# Reading a nanobody interface on a bacterial monooxygenase

## The surface under the binder

The target is a bacterial antibiotic biosynthesis monooxygenase, and the surface covered here is mostly greasy, with charged spots. A helical stretch rich in proline, alanine and leucine runs along one side. Beside it lie strand residues and loops that offer both nonpolar side chains and exposed backbone. The binder is a nanobody, a single antibody domain that makes contact through three loops (CDR1, CDR2 and CDR3) and part of its framework.

All structures and binding outcomes described here were computed; none was measured.

Target sequence: MTFWSMLTTKVDADAAASTIDVFVKRRCIEESAETIPGFRHGQLLQSTEDPGVLCVLCSWDDKASYQQWLDSPLRAAQFPDLQGINASDLVTGMFETVHDVAKP

Starting nanobody sequence: QVQLQESGGGLVQAGGSLRLSCAASGTIDIINIMGWYRQAPGKEREFVAAINRVGETDYADSVKGRFTISRDNAKNTVYLQMNSLKPEDTAVYYCAVDLLGENRQLFKLYWGQGTQVTVSS

The predicted pose of the binder on its target:
């Protein structure tokens, strides 16, 4: 079963575009994909109802694969480029797929 | 709340060496990644080095080969050995840590107060 990490945060709506640009430019998700063998897929999502709500949603082979990213010193190197973002956390979590439906 | 205390900063001539230390206390959580960052006057804070619990490291390109990060897990202490120092290394050096399992947040580290390193030419 696929393992999921979800990191939702809130920034000021007028800072959302610059926050997205900083995150994408830093290649935060791409570094996970390049360095963690069990990485599957990742997205940076923006709420259509509150543009300041952003979510990093990634899928992994298993929890151990996500833990490898959490333990990676490369993740620590990202923080200076991100620390200017004035954000609060809303919801974070780890999930397993327990039911999966795809449209044919 | 985790408390971080840096030490070992000071004034040194170019080509010299310093060793920074940072002890973490005030938490029962396991200290995950430990790192060093620096901020020169008028510049953004930048990454210097990081080390995880099993000793895997990463370094900024500007310090590779000159700086060595290490840690003592029993003391929750991280060290930065800085050799072949240059005037460009002049900055306030900050220790920062990530706690295991507590913060899966994109933007949260726990920071020390910083220690000044000044490299004279």
């Amino acid at each position: 079963m696929t393992f999921w990490s979800m990191l939702t945060t809130k920034v000021d709506a007028d800072a959302a575009a610059s926050t997205i640009d900083v995150f994408v430019k830093r290649r935060c998700i791409e570094e996970s994909a390049e360095t963690i063998p069990g990485f599957r897929h990742g997205q940076l999502l923006q709420s259509t109802e509150d543009p300041g709500v952003l979510c990093v949603l990634c899928s992994w082979d298993d929890k151990a694969s996500y833990q490898q990213w959490l333990d990676s010193p490369l993740r620590a190197a990202q923080f200076p480029d991100l620390q200017g973002i004035n954000a609060s956390d809303l919801v974070t979590g780890m999930f397993e797929t327990v039911h999966d439906v795809a449209k044919p | 709340q985790v408390q971080l205390q840096e030490s070992g900063g000071g004034l040194v001539q170019a080509g010299g060496s310093l060793r920074l230390s940072c002890a973490a206390s005030g938490t029962i959580d396991i200290i995950n990644i430990m790192g060093w960052y620096r901020q020169a006057p008028g510049k953004e804070r930048e990454f210097v080095a990081a080390i995880n619990r099993v000793g895997e490291t990463d370094y900024a390109d500007s310090v590779k080969g000159r700086f060595t990060i290490s840690r003592d897990n029993a003391k929750n202490t991280v060290y930065l050995q800085m050799n072949s120092l240059k005037p460009e290394d002049t900055a306030v050096y900050y220790c920062a840590v990530d706690l295991l399992g507590e913060n899966r947040q994109l933007f949260k580290l726990y920071w020390g107060q910083g220690t000044q390193v000044t490299v004279s030419s």

Numbering simply counts along each chain, not by an antibody scheme. On the target, the helical side includes Leu70, Asp71, Pro73, Leu74, Arg75, Ala76 and Phe79. The strands contribute Leu7, Thr8, Thr9 and Val56, and nearby loops add Ile85, Ala87 and Thr92. In the starting model, the binder's CDR1 and CDR2 lay over the Asp71 to Leu74 stretch, while its CDR3 reached from Arg75 and Phe79 towards the strands. This design was the first reference.

## The base of CDR3

The first mutant carried leucine 109 to isoleucine, near the end of CDR3. It was more likely to bind, by the model, and became the reference. Both side chains rested against the target's Phe79, so that contact alone does not explain the gain. Isoleucine is as greasy as leucine but branches closer to the backbone, which may suit this spot. Nearby, the binder's Tyr37 gained contact with Ala76 and Phe79, and its Asp98 with Phe79, while Leu106 let go of Leu7.

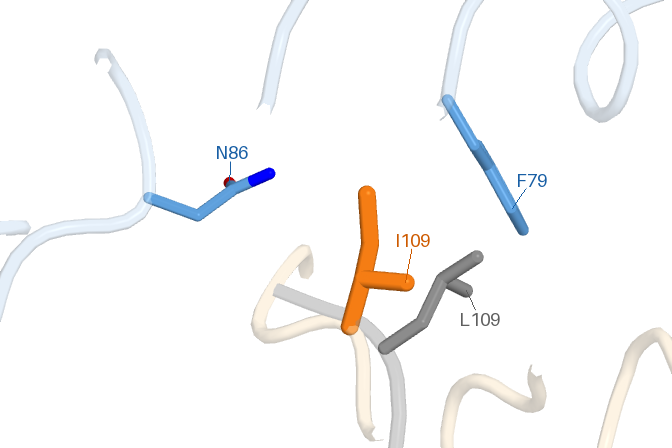
Leucine 109 to isoleucine beside the target's Phe79 and Asn86, with the old side chain in gray, the new one in orange and target residues in blue. These views use one predicted model apiece and draw its polar contacts as dashes; only those that persist from model to model count as bonds in the text.

The next mutant changed aspartate 98 to glutamate, also in CDR3. Predicted affinity stayed about level, and the reference was kept. Aspartate had formed a salt bridge with the target's Arg75 and touched Phe79; glutamate did both as well. The shared negative charge probably explains the similar result. Ile33 of the binder moved its contact from Asp71 to Phe79.

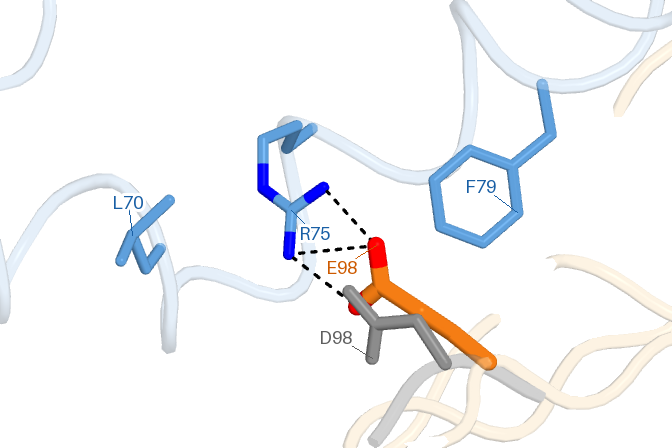
Aspartate 98 to glutamate, shown with the target's Leu70, Arg75 and Phe79.

## CDR1 and CDR2 over the helix

Another mutant combined asparagine 32 to arginine, in CDR1, with aspartate 58 to leucine, in CDR2. The pair was predicted to boost binding and was carried forward. Asn32 had hydrogen-bonded to the backbone of the target's Leu70; Arg32 instead lay along Leu70 and Asp71 and formed a salt bridge with Asp71. At 58, both side chains touched Pro73 and Leu74, but leucine placed a greasy group there instead of a charge. Better-matched charge and greasiness are a plausible reason, though the pair cannot show which change mattered. Elsewhere, Gln105 gained a backbone-to-backbone hydrogen bond with Thr92, and Trp111 lost contact with Pro80.

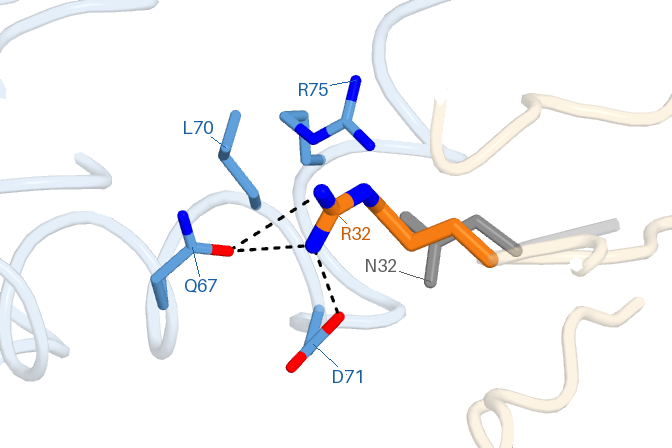
Asparagine 32 to arginine, shown with the target's Gln67, Leu70, Asp71 and Arg75.

## The outer turn of CDR3

Glutamine 105 to glycine came next, and it made no clear difference to predicted binding. The reference stood. The hydrogen bond with the target's Thr92 ran between the two backbones, and it survived the loss of the side chain. That probably explains why so drastic a trim cost so little.

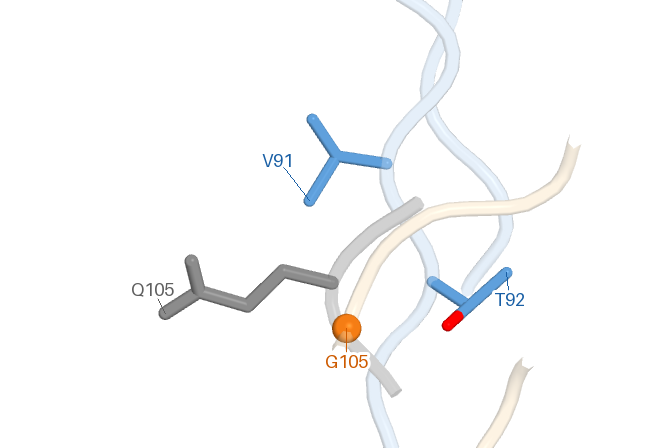
Glutamine 105 to glycine beside the target's Val91 and Thr92.

Isoleucine 109 to valine was also expected neither to help nor to hurt, so isoleucine stayed in the reference. Valine is slightly smaller but still greasy and branched near the backbone, and it kept the contact with Phe79, which may be why it was tolerated. The binder did shift in the model: Gln105 swapped its backbone bond with Thr92 for a hydrogen bond to Asp89, and Leu106 reached Phe23.

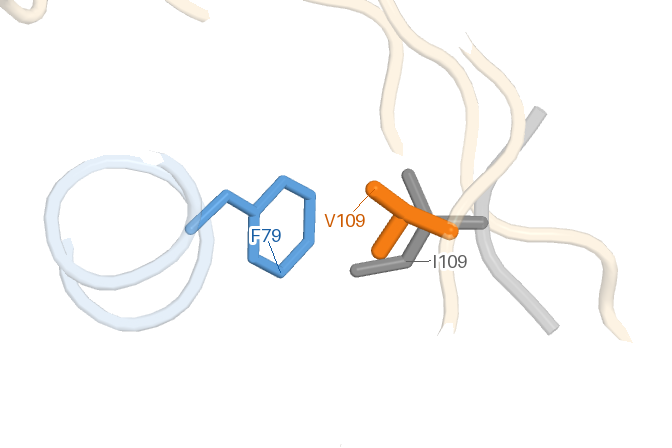
Isoleucine 109 to valine against the target's Phe79.

The mutant with leucine 106 changed to isoleucine was about as likely to bind as the reference, by the model, and was not adopted. Leu106 had only brushed the target's Ser88, Leu90 and Thr92, whereas Ile106 rested against Asp89. Swapping one greasy side chain for another of equal size at such a lightly held position was perhaps too mild to matter.

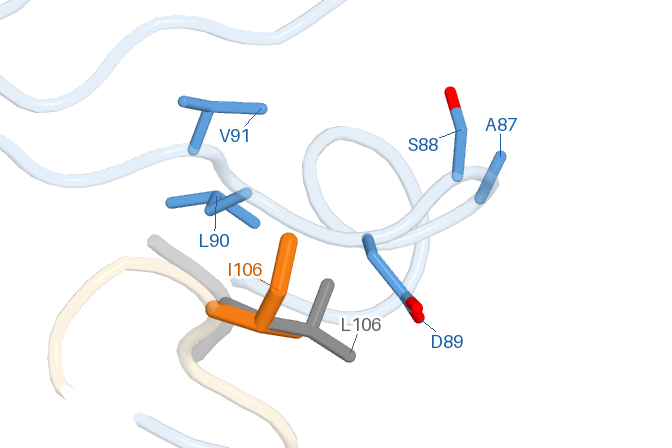
Leucine 106 to isoleucine near the target's Ala87, Ser88, Asp89, Leu90 and Val91.

## Asparagine 52 in CDR2

Changing asparagine 52 to serine was predicted to diminish binding, and the reference was unchanged. The asparagine side chain had hydrogen-bonded to the backbone of the target's Asp71. Serine still touched Asp71 but lost that bond, probably because its side chain is shorter. New contacts from the binder's Arg53 to Asp71 and Glu56 to Pro73 evidently did not make up for it in the prediction.

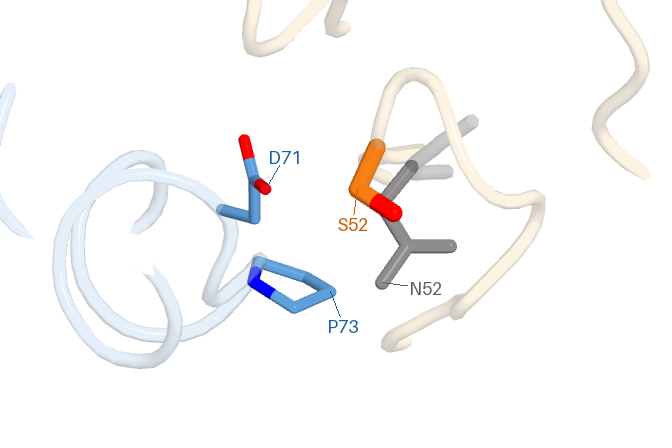
Asparagine 52 to serine, shown with the target's Asp71 and Pro73.

## Charge and ring in CDR3

One mutant joined aspartate 98 to phenylalanine with phenylalanine 107 to leucine. Predicted affinity decreased, and neither change was kept. Phe98 lay against Ala76 but could not replace the salt bridge with the target's Arg75. At 107, phenylalanine had touched Leu90 and shared a backbone-to-backbone hydrogen bond with it; leucine moved to Leu70 and Thr92 instead. Losing the charge partner of Arg75 is a likely part of the cost, but the two changes were not separated.

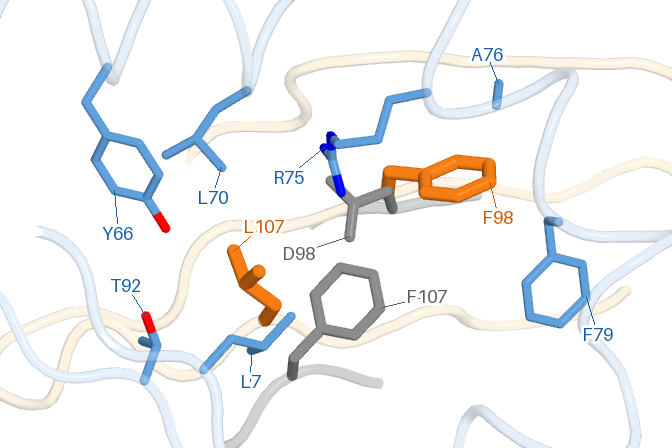
Aspartate 98 to phenylalanine and phenylalanine 107 to leucine, with the target's Leu7, Tyr66, Leu70, Arg75, Ala76, Phe79 and Thr92.

## The edge of CDR2

Threonine 57 to valine left predicted binding essentially where it was, and the reference did not move. Before and after, the side chain only grazed the target's Pro73. The two residues are similar in size, and with so little contact, trading a hydroxyl for a methyl probably had little to act on.

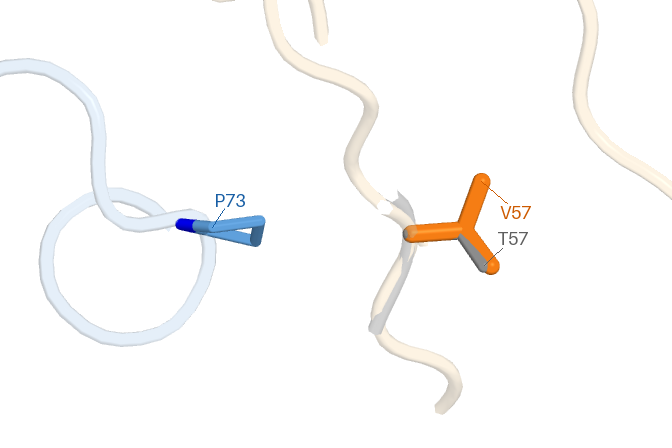
Threonine 57 to valine near the target's Pro73.

## Isoleucine 33 at the centre of CDR1

With isoleucine 33 changed to lysine, the mutant was far less likely to bind, by the model, and was set aside. Isoleucine had nestled against the target's Asp71, Ser72 and Ala76. For the lysine version the model found no placement it could trust, so there are no new contacts to interpret. A long, charged side chain in place of a compact greasy one is the likeliest problem.

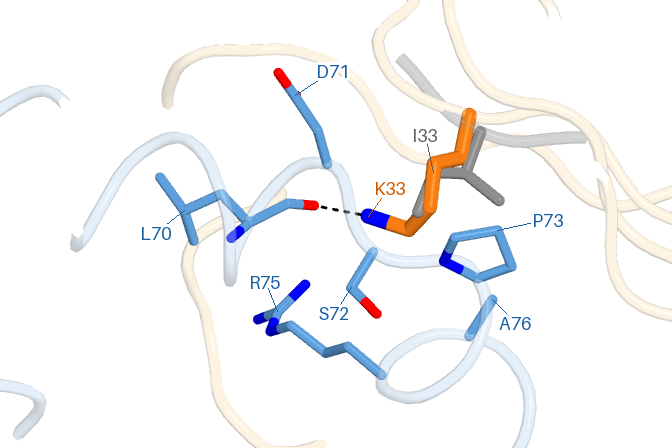
Isoleucine 33 to lysine, with the target's Leu70, Asp71, Ser72, Pro73, Arg75 and Ala76.

## CDR2 and CDR3 together

The following mutant paired arginine 53 to leucine, in CDR2, with phenylalanine 107 to proline, in CDR3. Together they were expected to hurt binding, so the reference remained. Arg53 had formed a salt bridge with the target's Asp71, which uncharged leucine cannot do; Leu53 held no lasting contact. Pro107 lost the contact and backbone bond with Leu90 and merely skimmed Arg75. The missing charge pair may have contributed, but this mutant cannot divide the blame.

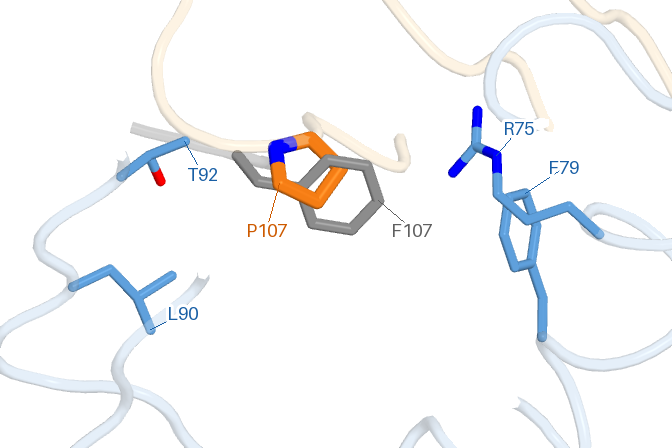
Phenylalanine 107 to proline, with the target's Arg75, Phe79, Leu90 and Thr92.

## Position 106 at the loop's rim

In the next mutant, leucine 106 became glutamate. Predicted affinity increased, and this version became the reference. Where leucine had only brushed Ser88, Leu90 and Thr92, glutamate rested against the target's Ala87. Around it, Gln105 gave up its backbone bond with Thr92 and formed a hydrogen bond with Tyr66, while Phe107 gained contact with Leu7 and Thr8. No positively charged partner appeared for the glutamate, so its own contact does not explain the gain; the rearranged neighbours may.

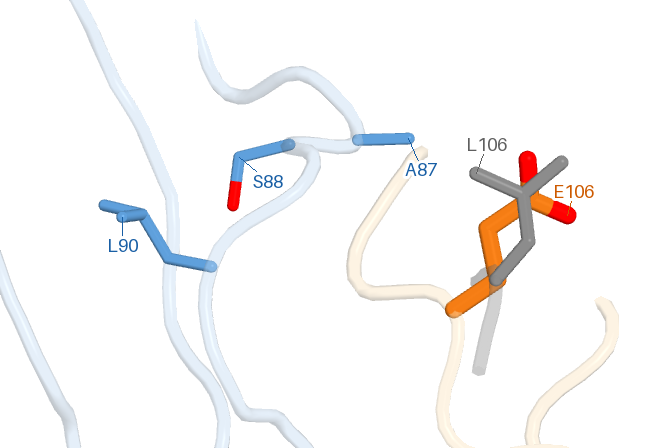
Leucine 106 to glutamate near the target's Ala87, Ser88 and Leu90.

## Returning to leucine 58

Leucine 58 to tyrosine, tested alone, was predicted to diminish binding, and leucine was retained. Both side chains touched the target's Pro73 and Leu74, so the loss lay elsewhere. Arg53 lost its salt bridge with Asp71, Ile33 its contact with Ala76, and Leu100 its contact with Leu7. The binder's Arg32 also came close to Arg75, a like charge. Tyrosine's extra bulk may have caused these shifts.

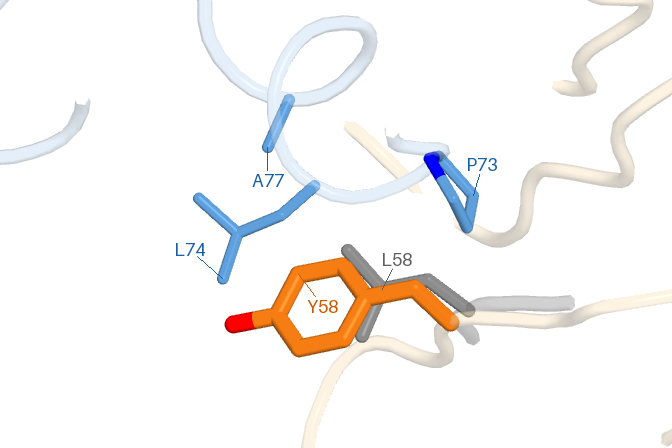
Leucine 58 to tyrosine against the target's Pro73, Leu74 and Ala77.

## Both ends of CDR3

Glutamate 102 to arginine was then combined with isoleucine 109 to leucine. This mutant was less likely to bind, by the model, and the reference held. Glu102 had hydrogen-bonded to the target's Gln67, but Arg102 found no stable partner. Ile109 had touched Phe79 and Leu82, and leucine kept only Phe79. The binder's Leu100 also left Leu7 and Leu70. The less suitable shape of leucine at 109 fits the earlier result there, but the share due to 102 is unknown.

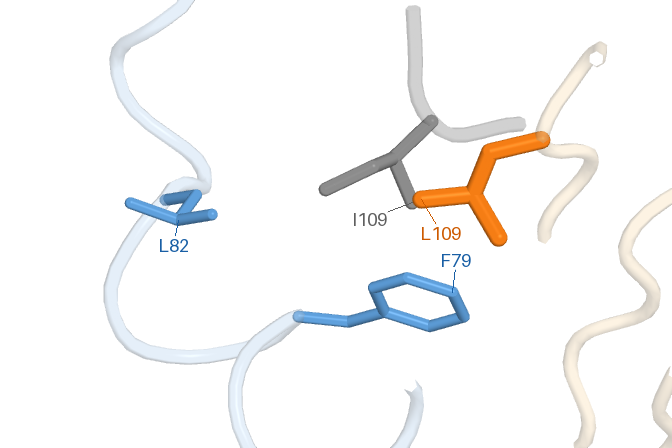
Isoleucine 109 to leucine beside the target's Phe79 and Leu82.

## Isoleucine 33 again

Isoleucine 33 to serine caused a large drop in predicted affinity, and the reference was kept. Isoleucine had been pressed against the target's Asp71, Ser72, Pro73 and Ala76; serine offered only glancing contact with this area. Small and polar, it probably could not fill the greasy space. Phe47 also lost Ala76, and Leu100 lost Leu7 and Leu70.

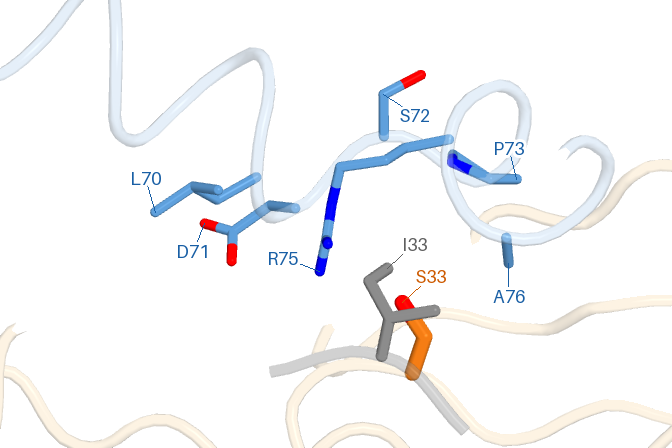
Isoleucine 33 to serine, with the target's Leu70, Asp71, Ser72, Pro73, Arg75 and Ala76.

## Positions 52 and 107

A further mutant carried asparagine 52 to tyrosine and phenylalanine 107 to aspartate. It was expected to hurt binding severely and was not taken up. Asn52 had hydrogen-bonded to the backbone of the target's Asp71, and Phe107 had sat among Leu7, Thr8, Thr9, Val56 and Ile85. The model gave no dependable placement, so the new contacts cannot be read. A negative charge is a poor substitute for a greasy ring in that pocket, but tyrosine 52 may share the blame.

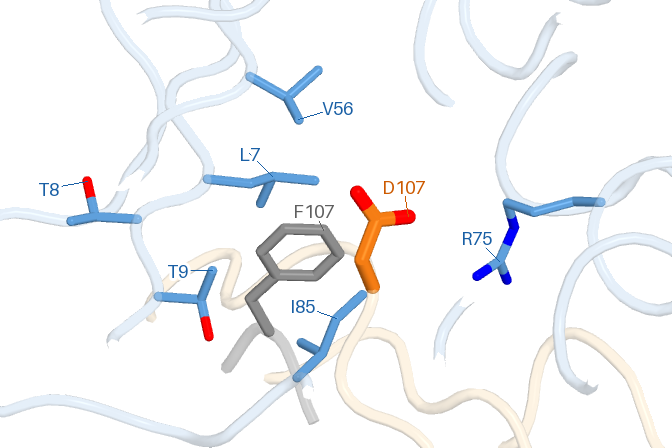
Phenylalanine 107 to aspartate, laid onto the earlier design's pose, with the target's Leu7, Thr8, Thr9, Val56, Arg75 and Ile85.

## The CDR3 turn and rim

Glycine 101 to proline and glutamate 106 to alanine were tried together. Predicted affinity decreased, and the reference stayed put. Gly101 had grazed the target's Leu70 and Met94; Pro101 held on to neither. Glu106 had rested against Ala87, while the smaller, uncharged alanine only brushed Ser88, Leu90 and Val91. Gln105 lost its hydrogen bond to Tyr66, and Leu100 lost Leu7 and Leu70. Losing glutamate may have mattered, but proline's effect cannot be separated from it.

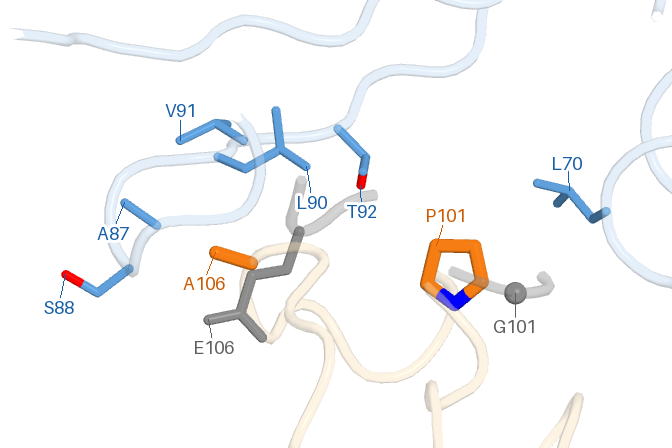
Glycine 101 to proline and glutamate 106 to alanine, with the target's Leu70, Ala87, Ser88, Leu90, Val91 and Thr92.

## Phenylalanine 107 alone

Phenylalanine 107 to proline, now by itself, was predicted to diminish binding, so phenylalanine remained. The ring had filled the space among the target's Leu7, Thr8, Thr9, Val56 and Ile85; proline touched only Thr92. Its smaller, non-aromatic side chain probably left that pocket poorly filled. Leu100 lost Leu7 and Leu70 as well, and Tyr37 lost Ala76.

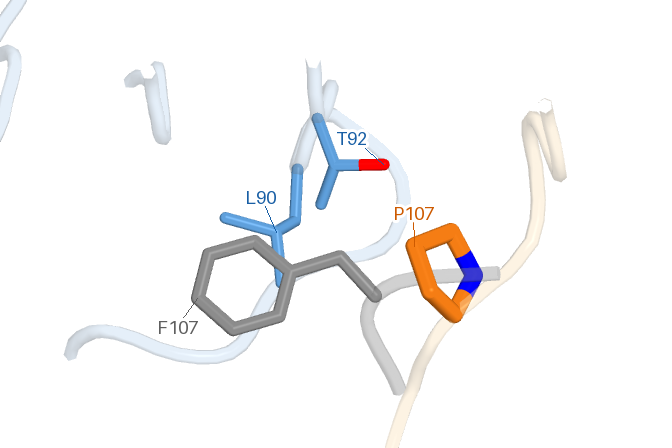
Phenylalanine 107 to proline, with the old binder laid onto the new pose, near the target's Leu90 and Thr92.

## Alanine 96 beneath the loop

Alanine 96 to glutamate made the mutant far less likely to bind, by the model, and alanine was kept. Either side chain only skimmed the target's Phe79, so direct contact does not explain the drop. Its neighbours changed more: Tyr37 lost Ala76 and Phe79, and Asp98 lost Phe79. A large, charged side chain in place of a tiny one may have disturbed them.

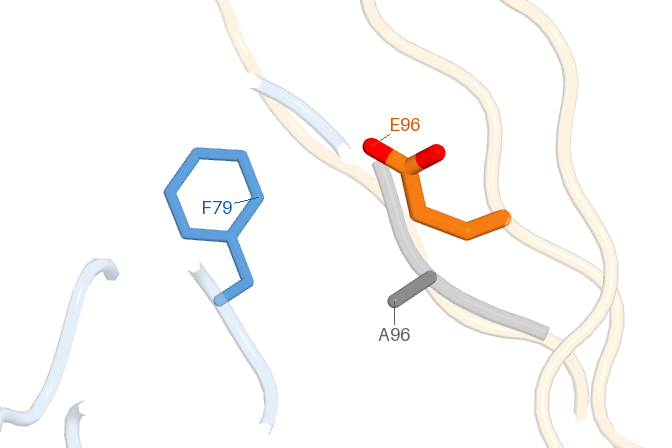
Alanine 96 to glutamate near the target's Phe79.

## The best design

The best design was therefore the reference carrying arginine 32, leucine 58, glutamate 106 and isoleucine 109. Its predicted binding was far better than the starting design's.

Final nanobody sequence: QVQLQESGGGLVQAGGSLRLSCAASGTIDIIRIMGWYRQAPGKEREFVAAINRVGETLYADSVKGRFTISRDNAKNTVYLQMNSLKPEDTAVYYCAVDLLGENRQEFKIYWGQGTQVTVSS

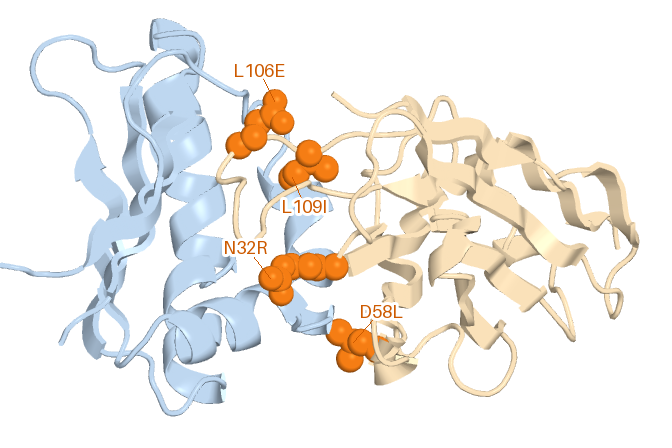
The whole final complex, with the target in pale blue, the binder in pale orange and the side chains that differ from the start as orange spheres.

## What this target wants from a binder

The predictions favor a compact, greasy side chain at binder position 33, against the target's Asp71 to Ala76 stretch; lysine and serine there were both costly. Position 109, facing Phe79, favors isoleucine or valine. Leucine looked weaker, though its second test included another change. At 107, a large aromatic ring suits the pocket formed by Leu7, Thr8, Thr9, Val56 and Ile85. Proline alone was unfavorable, and leucine and aspartate fared poorly in combinations.

Polar groups need the right partners. Asparagine 52 is favored for its hydrogen bond to the backbone of Asp71. A negative charge at 98 suits Arg75, and aspartate and glutamate serve equally well. Arginine 32 and arginine 53 both pair with Asp71, but neither was tested alone. At 58, leucine is favored over tyrosine; its advantage over aspartate was seen only alongside arginine 32.

Glutamate is favored over leucine at 106, for reasons the contacts leave open. Positions 57 and 105 tolerated the changes tried, so they look like freer places to adjust other properties. The predictions advise against putting a large charge at 96, even though that residue hardly meets the target. They also give no support for arginine at 102 or proline at 101, although each was tested only with a second change.